# A nanobody against a Leptospiraceae sporulation protein

The starting design was a 118-residue nanobody that sat against strands of a sporulation protein from a Leptospiraceae bacterium. Residues are numbered sequentially along each chain, not by an antibody scheme.

Target: MSLMDSFKSMVGKGLPKVEVKLKKTEAAVLESVKGMATITGGEYPVEIEKIVLYMQTLEENVETSKTHESSSKVGTITFNDYALEVGETIELPFQIKIPKSNLLTSTAIKNFVKVHLSISGQDTFGVCEIKII

Starting design: QVQLVQSGGGLVQAGGSLRLSCAASVRNSLIVYMGWYRQAPGKQRELVADIYTYGMKNYADSGKGRFTISRDNAKNTVYLQMNRLKPEDTAVYYCHALYLRRKLGDAWGQGTQVTVSS

Predicted complex (target, then binder):
Amino acid sequence: MSLMDSFKSMVGKGLPKVEVKLKKTEAAVLESVKGMATITGGEYPVEIEKIVLYMQTLEENVETSKTHESSSKVGTITFNDYALEVGETIELPFQIKIPKSNLLTSTAIKNFVKVHLSISGQDTFGVCEIKII
Amino acid sequence: QVQLVQSGGGLVQAGGSLRLSCAASVRNSLIVYMGWYRQAPGKQRELVADIYTYGMKNYADSGKGRFTISRDNAKNTVYLQMNRLKPEDTAVYYCHALYLRRKLGDAWGQGTQVTVSS
Repeated sequence: MSLMDSFKSMVGKGLPKVEVKLKKTEAAVLESVKGMATITGGEYPVEIEKIVLYMQTLEENVETSKTHESSSKVGTITFNDYALEVGETIELPFQIKIPKSNLLTSTAIKNFVKVHLSISGQDTFGVCEIKII
Repeated sequence: QVQLVQSGGGLVQAGGSLRLSCAASVRNSLIVYMGWYRQAPGKQRELVADIYTYGMKNYADSGKGRFTISRDNAKNTVYLQMNRLKPEDTAVYYCHALYLRRKLGDAWGQGTQVTVSS
């Protein structure tokens, strides 16, 4: 890793891109949903430490206009010394189960499947909206 | 390349049990998914059970409640415990793995015969 690459990692430039696609965008609690995470290397090589799968819920309080975020971990994939090269693309199939306690989607509540990428540097993530019914 | 070596199987009376094992010979590869499939003569290969590295499991209806899939991550080994076996469970059983080495790849085991006599 060059000095310029180290500087870019310190300020978060050139991070890998995480795209999340789901087989369906609507599901009930306790239902299983299959998806694909596509991870594309950025402007410098990084070591992938782990990928964490979350159900993420955003709640808007209509009286205060503030948004409350909560997350439930639904899976973790731990890597051992995986170097993600510049521009390298990997595809990871996954399946999650919607937690029983997950809030239903409404006018004030949005739900997402979040794929969090932990790397040697600043972490990044991707999301895909899903309607919980 | 990832190689999958199966063990277990054989002949058993109806109502009996068998435990299938599938060990992956891996270095520098992450196995993200392992599954058991079966194929009876003249039929298509069908999923029996699968498991993701983080413990998410699925079971086909034909074995639900009788079969249990489990994984020993330290040994890169997946197991299929089959209880209350029926003649209809007679088939060649194959394990399947999805792994990441530089890109997503897959491997199949050699197959093991399970025969359930009435």

The binder's CDR2 loop made much of the contact. Y52 lay against target F94 and Q95, T53 against I77, and M56 against Q95 and K97. Binder Y54 touched L53, G75 and I77 and hydrogen-bonded to the backbone of Q95, a residue that also bonded to binder N58. From the other loops, L30 met target F79, L100 met F79 and Y82, L104 rested on P93, and the backbone of R102 bonded to Y82.

All structures and binding effects here came from computer prediction, not laboratory experiment. Each variant was built on, and compared with, the best design so far, called the template.

## 1. Positions 58 and 104

The first variant combined N to D at position 58 with L to I at position 104, and was predicted to bind far worse. It had no reliable placement on the target. Aspartate cannot donate a hydrogen bond to target Q95 as asparagine can, and isoleucine might fit P93 differently; either could have mattered.

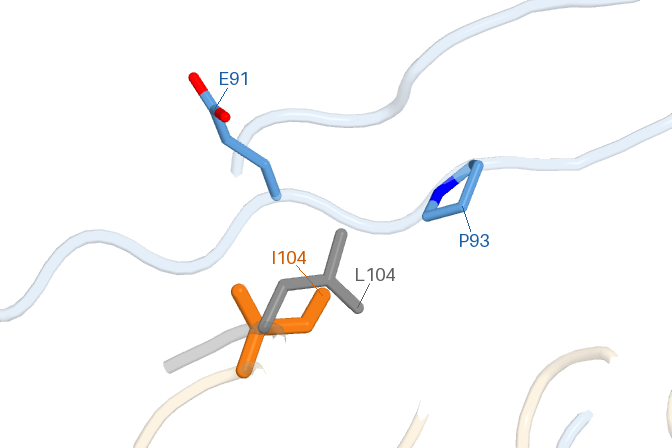
L to I at position 104 near target E91 and P93, overlaid on the earlier pose, with the old side chain gray, the new one orange and the target blue. In every panel, a dashed line is a polar contact in that particular model; the discussion ignores those that don't recur across predictions.

## 2. Position 54

Swapping Y to F at position 54 was predicted to be strongly deleterious. The pose became uncertain. Phenylalanine keeps the ring but lacks the hydroxyl, which suggested that the hydrogen bond to the target's Q95 backbone helped anchor the loop.

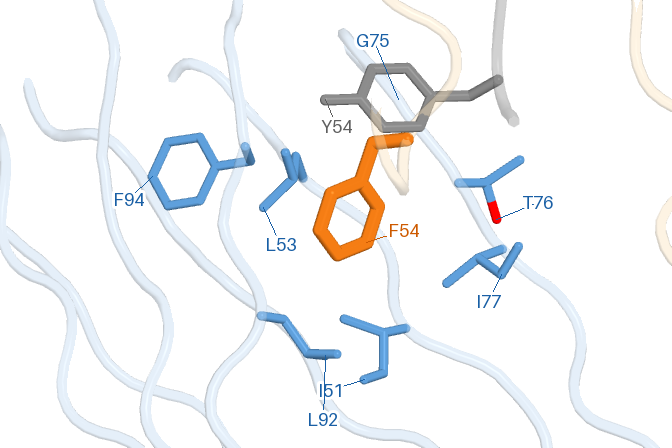
Y to F at position 54, with target residues including L53, G75 and I77.

## 3. Positions 52 and 53

Together, Y to S at position 52 and T to D at position 53 gave much worse predicted binding. No dependable pose emerged. Serine removed the ring that had covered target F94 and Q95, while aspartate brought charge to a position beside hydrophobic I77. Their effects could not be separated.

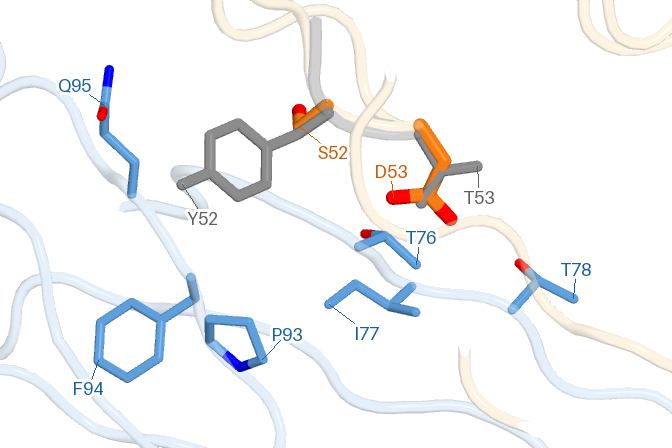
Y to S at position 52 and T to D at position 53, near target I77, F94 and Q95.

## 4. Position 100

With L to R at position 100, the binder was predicted to bind far worse. Its placement was unresolved. Leucine had lain against target F79 and Y82, and a long, charged side chain probably suited that largely nonpolar patch poorly.

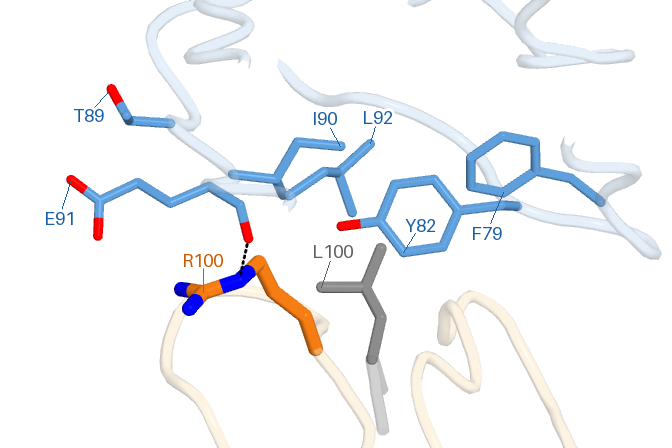
L to R at position 100, near target F79, Y82, I90 and L92.

## 5. Positions 58 and 104

Next came N to W at position 58 with L to M at position 104, a pair predicted to be deleterious. The model could not settle on a pose. A bulky ring replaced the small amide bonded to target Q95, and a more flexible chain replaced the leucine on P93. Neither swap could be blamed individually.

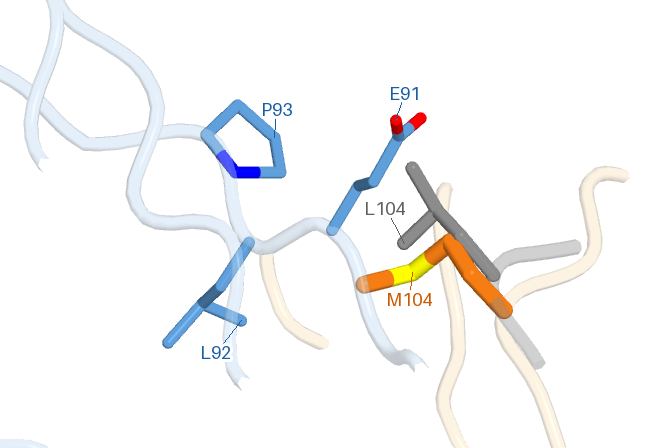
L to M at position 104, beside target E91, L92 and P93.

## 6. Positions 53 and 102

The variant carrying T to M at position 53 and R to V at position 102 was predicted to bind much worse. It too lacked a trustworthy pose. Methionine may have crowded target I77. Arginine had bonded to target Y82 through its backbone, which valine retains, though branching could have altered the loop's shape.

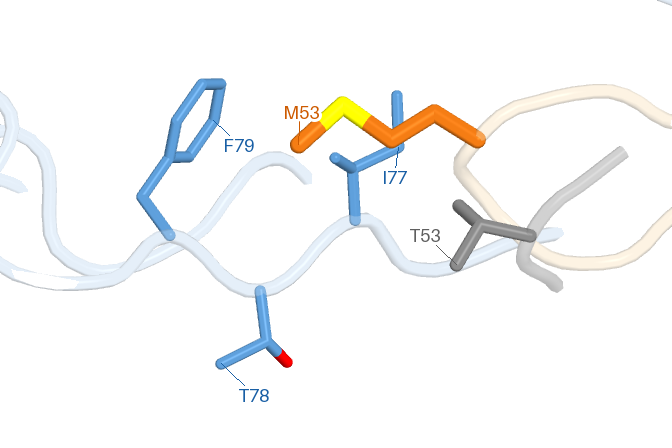
T to M at position 53, beside target I77, T78 and F79.

## 7. Position 54

Y to W at position 54 was predicted to be highly deleterious. No convincing pose remained. Tryptophan can donate a hydrogen bond, but from a different place on a larger ring, so it probably could not reproduce tyrosine's link to the target's Q95 backbone.

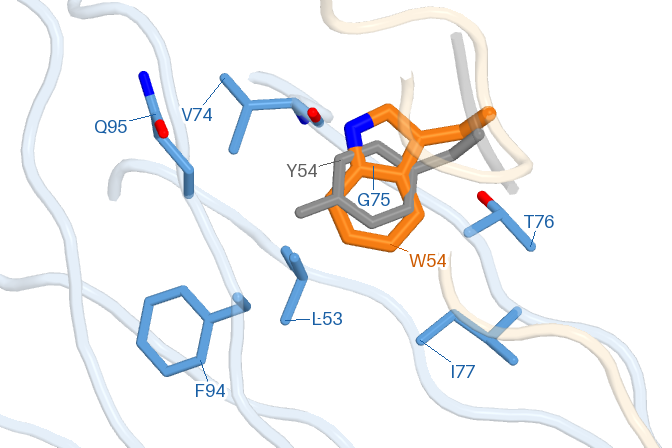
Y to W at position 54, with target residues including L53, G75, I77 and Q95.

## 8. Position 28

Swapping N to G at position 28 was predicted to be beneficial, and this variant became the template. Neither residue touched the target consistently, so contacts did not explain the gain. Glycine allows unusual backbone angles and may have eased the CDR1 loop.

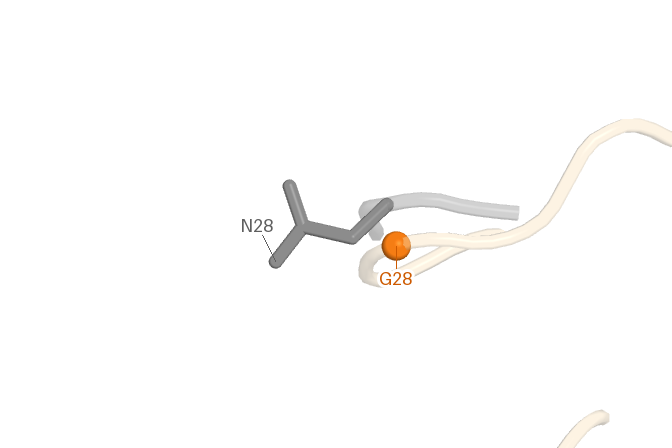
N to G at position 28, with no target residue near enough to draw.

## 9. Positions 52 and 104

Predicted binding was far worse with Y to K at position 52 and L to V at position 104. The pose was again in doubt. Lysine offered no flat ring to target F94 and Q95, and valine had less reach toward P93. Either loss might have been responsible.

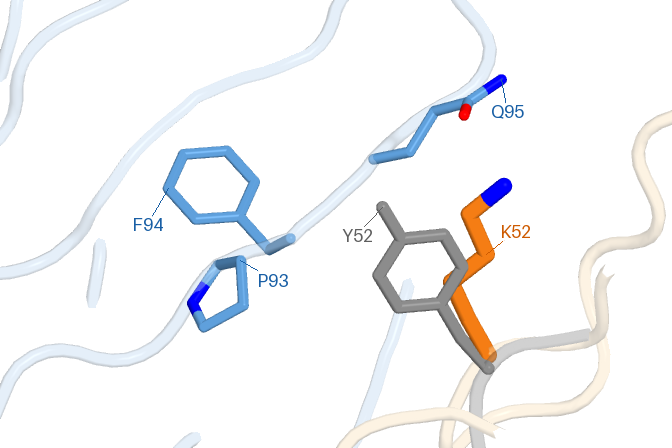
Y to K at position 52 near target P93, F94 and Q95, overlaid on the earlier pose.

## 10. Positions 32 and 100

V to F at position 32, paired with L to Y at position 100, was predicted to be strongly deleterious. The binder could not be placed reliably. In the template, V32 had grazed target L92, while L100 lay against F79, Y82 and I90. One or both rings may have been too bulky.

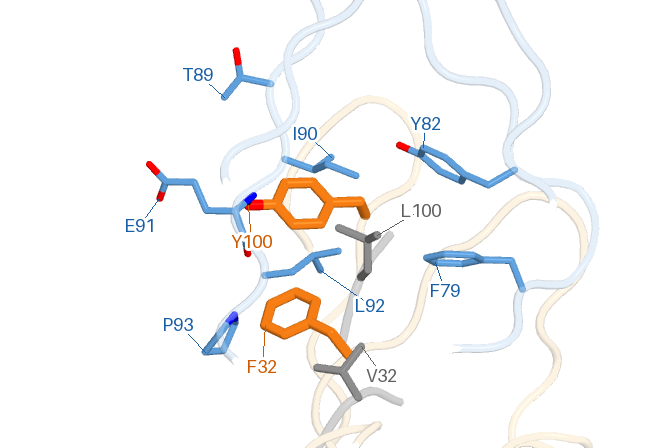
V to F at position 32 and L to Y at position 100, near target F79, Y82, I90 and L92.

## 11. Position 52

With Y to W at position 52, the binder was predicted to bind far better, and this became the template. Tryptophan kept the contacts with target F94 and Q95, reached P93 and hydrogen-bonded to Q95. Its broader ring, carrying a donor, apparently suited this stretch of strand.

Elsewhere, binder M56 gained target I96, L100 traded Y82 for L92, and R102 formed a salt bridge with E88, so the benefit may have been partly indirect.

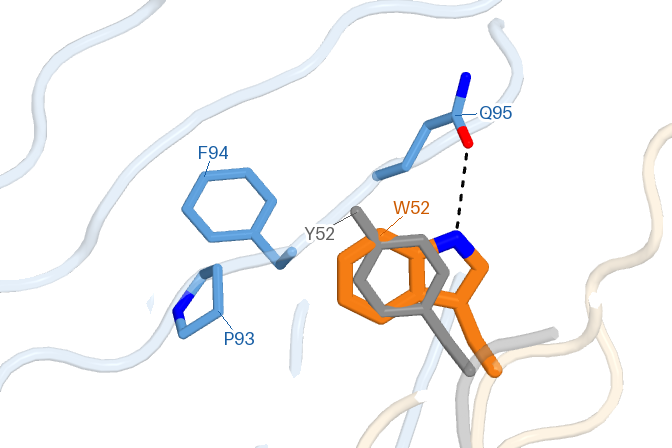
Y to W at position 52, beside target P93, F94 and Q95.

## 12. Position 30

L to V at position 30 was predicted to be neutral, leaving the template in place. The shorter side chain still met target F79, which apparently accepted either size. Binder V32 gained contact with target I77, while M56 lost I96.

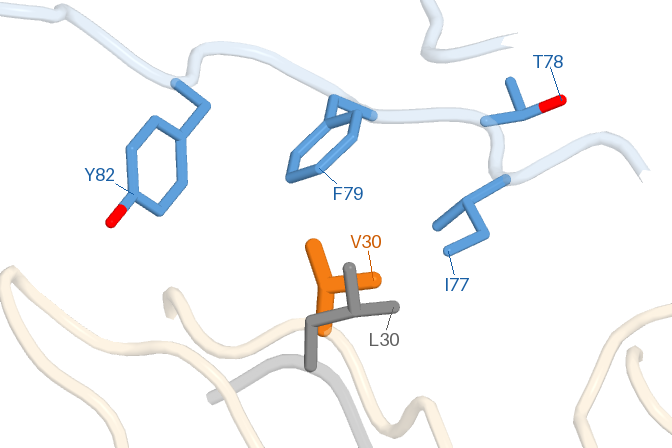
L to V at position 30, near target I77, T78, F79 and Y82.

## 13. Positions 53 and 56

A variant with T to S at position 53 and M to L at position 56 was predicted to bind better and became the template. Serine only brushed target I77, where threonine had rested against it, and leucine kept methionine's contacts with Q95, I96 and K97. The contacts offered no clear explanation. Less crowding or a less flexible side chain might have helped, but neither swap was tested alone.

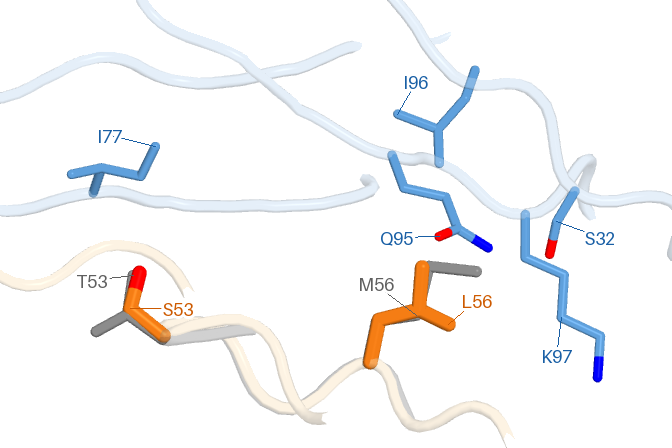
T to S at position 53 and M to L at position 56, near target I77, Q95, I96 and K97.

## 14. Position 54

On this template, Y to F at position 54 was again predicted to bind far worse. This time there was a pose to inspect. The ring kept its old neighbors and added target I51, T76, L92 and F94, and the residue formed a backbone-to-backbone hydrogen bond with T76.

However, the bond to target Q95 vanished, binder L100 left F79, and R102 lost its bond to the A83 backbone. Extra packing apparently could not replace the hydroxyl's anchoring role.

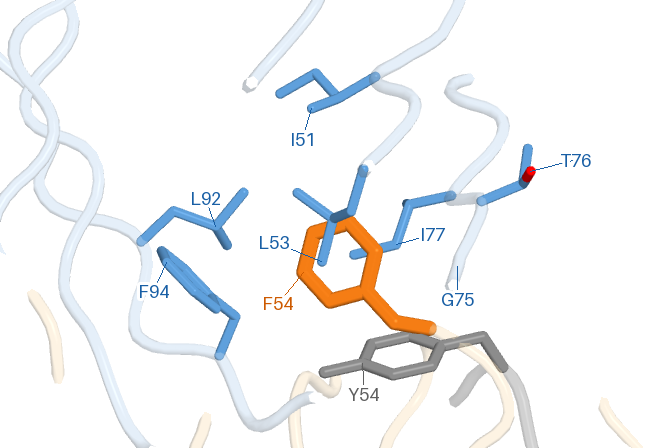
Y to F at position 54, among target I51, L53, G75, T76, I77, L92 and F94.

## 15. Position 100

Predicted binding was about the same with L to I at position 100, so the template stayed. Isoleucine met target I90 and L92 instead of F79, and binder L104 gained E91. One hydrophobic contact seemed able to substitute for another.

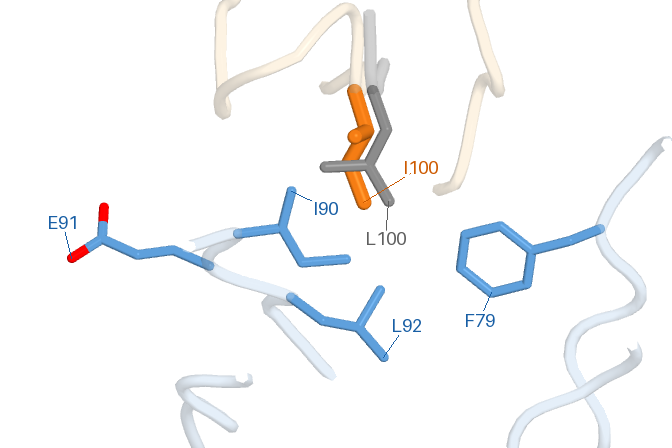
L to I at position 100, near target F79, I90, E91 and L92.

## 16. Positions 30 and 32

Combining L to V at position 30 with V to I at position 32 was predicted to be neutral, and was not kept. V30 retained target F79 but lost I77, while I32 settled against I77, L92 and P93. Binder R102 lost its links to A83 and E88, so gains and losses may have canceled.

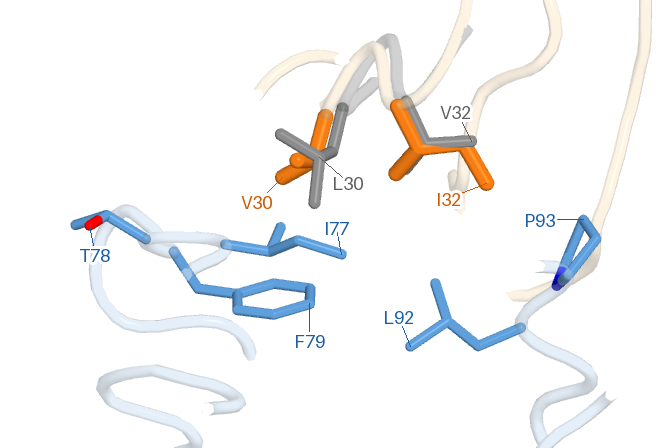
L to V at position 30 and V to I at position 32, near target I77, F79, L92 and P93.

## 17. Position 32

Alone, V to I at position 32 was also predicted to be neutral, and the template stood. Isoleucine pressed against target L92 and P93, which valine had only skimmed. There seemed to be room for the extra carbon, but little reward for it.

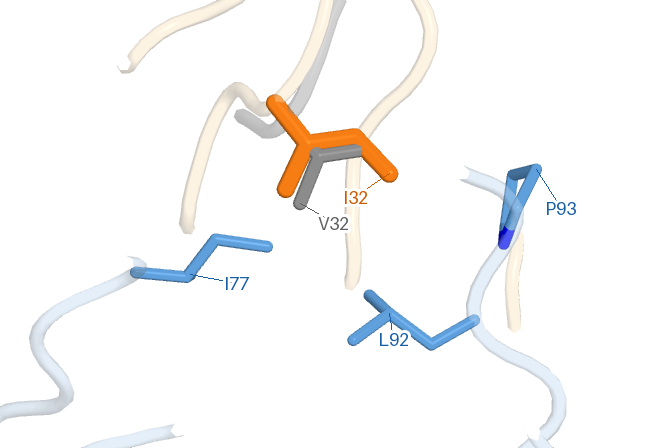
V to I at position 32, beside target I77, L92 and P93.

## What the predictions favored

The best design was variant 13, carrying N to G at position 28, Y to W at position 52, T to S at position 53 and M to L at position 56. It was predicted to bind far better than the start, with a confidently modelled interface.

Final design: QVQLVQSGGGLVQAGGSLRLSCAASVRGSLIVYMGWYRQAPGKQRELVADIWSYGLKNYADSGKGRFTISRDNAKNTVYLQMNRLKPEDTAVYYCHALYLRRKLGDAWGQGTQVTVSS

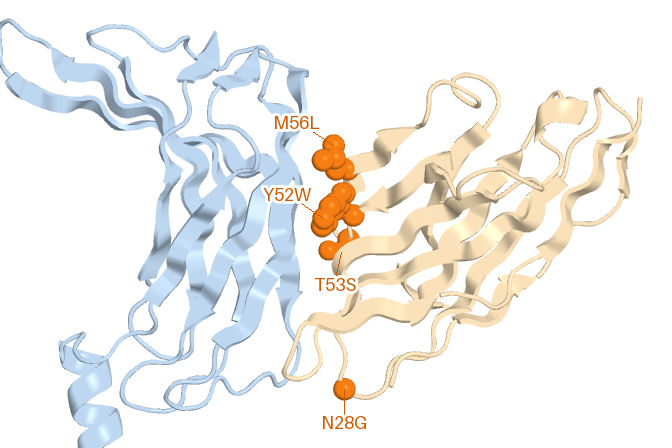
The final complex, with the target pale blue, the binder pale orange and the changed side chains as orange spheres.

The predictions favored a binder whose CDR2 gripped the strand around target Q95. That meant tryptophan at position 52, covering P93 to Q95, and tyrosine at position 54, bonding to the Q95 backbone. Small S53 and nonpolar L56 were favored as a pair, and glycine at position 28 helped without a steady contact.

Around this core, medium-sized aliphatic residues at binder positions 30, 32 and 100 suited the hydrophobic patch of target I77, F79, I90 and L92. Binder N58 bonded to target Q95, R102 paired with E88, and L104 covered P93; all three were worth keeping, though none was changed alone.

The clearest things to avoid were phenylalanine or tryptophan at position 54 and arginine at position 100. Paired swaps also cautioned, less conclusively, against losing the ring at position 52, adding charge or bulk at 53, or placing aromatic rings at 32 and 100.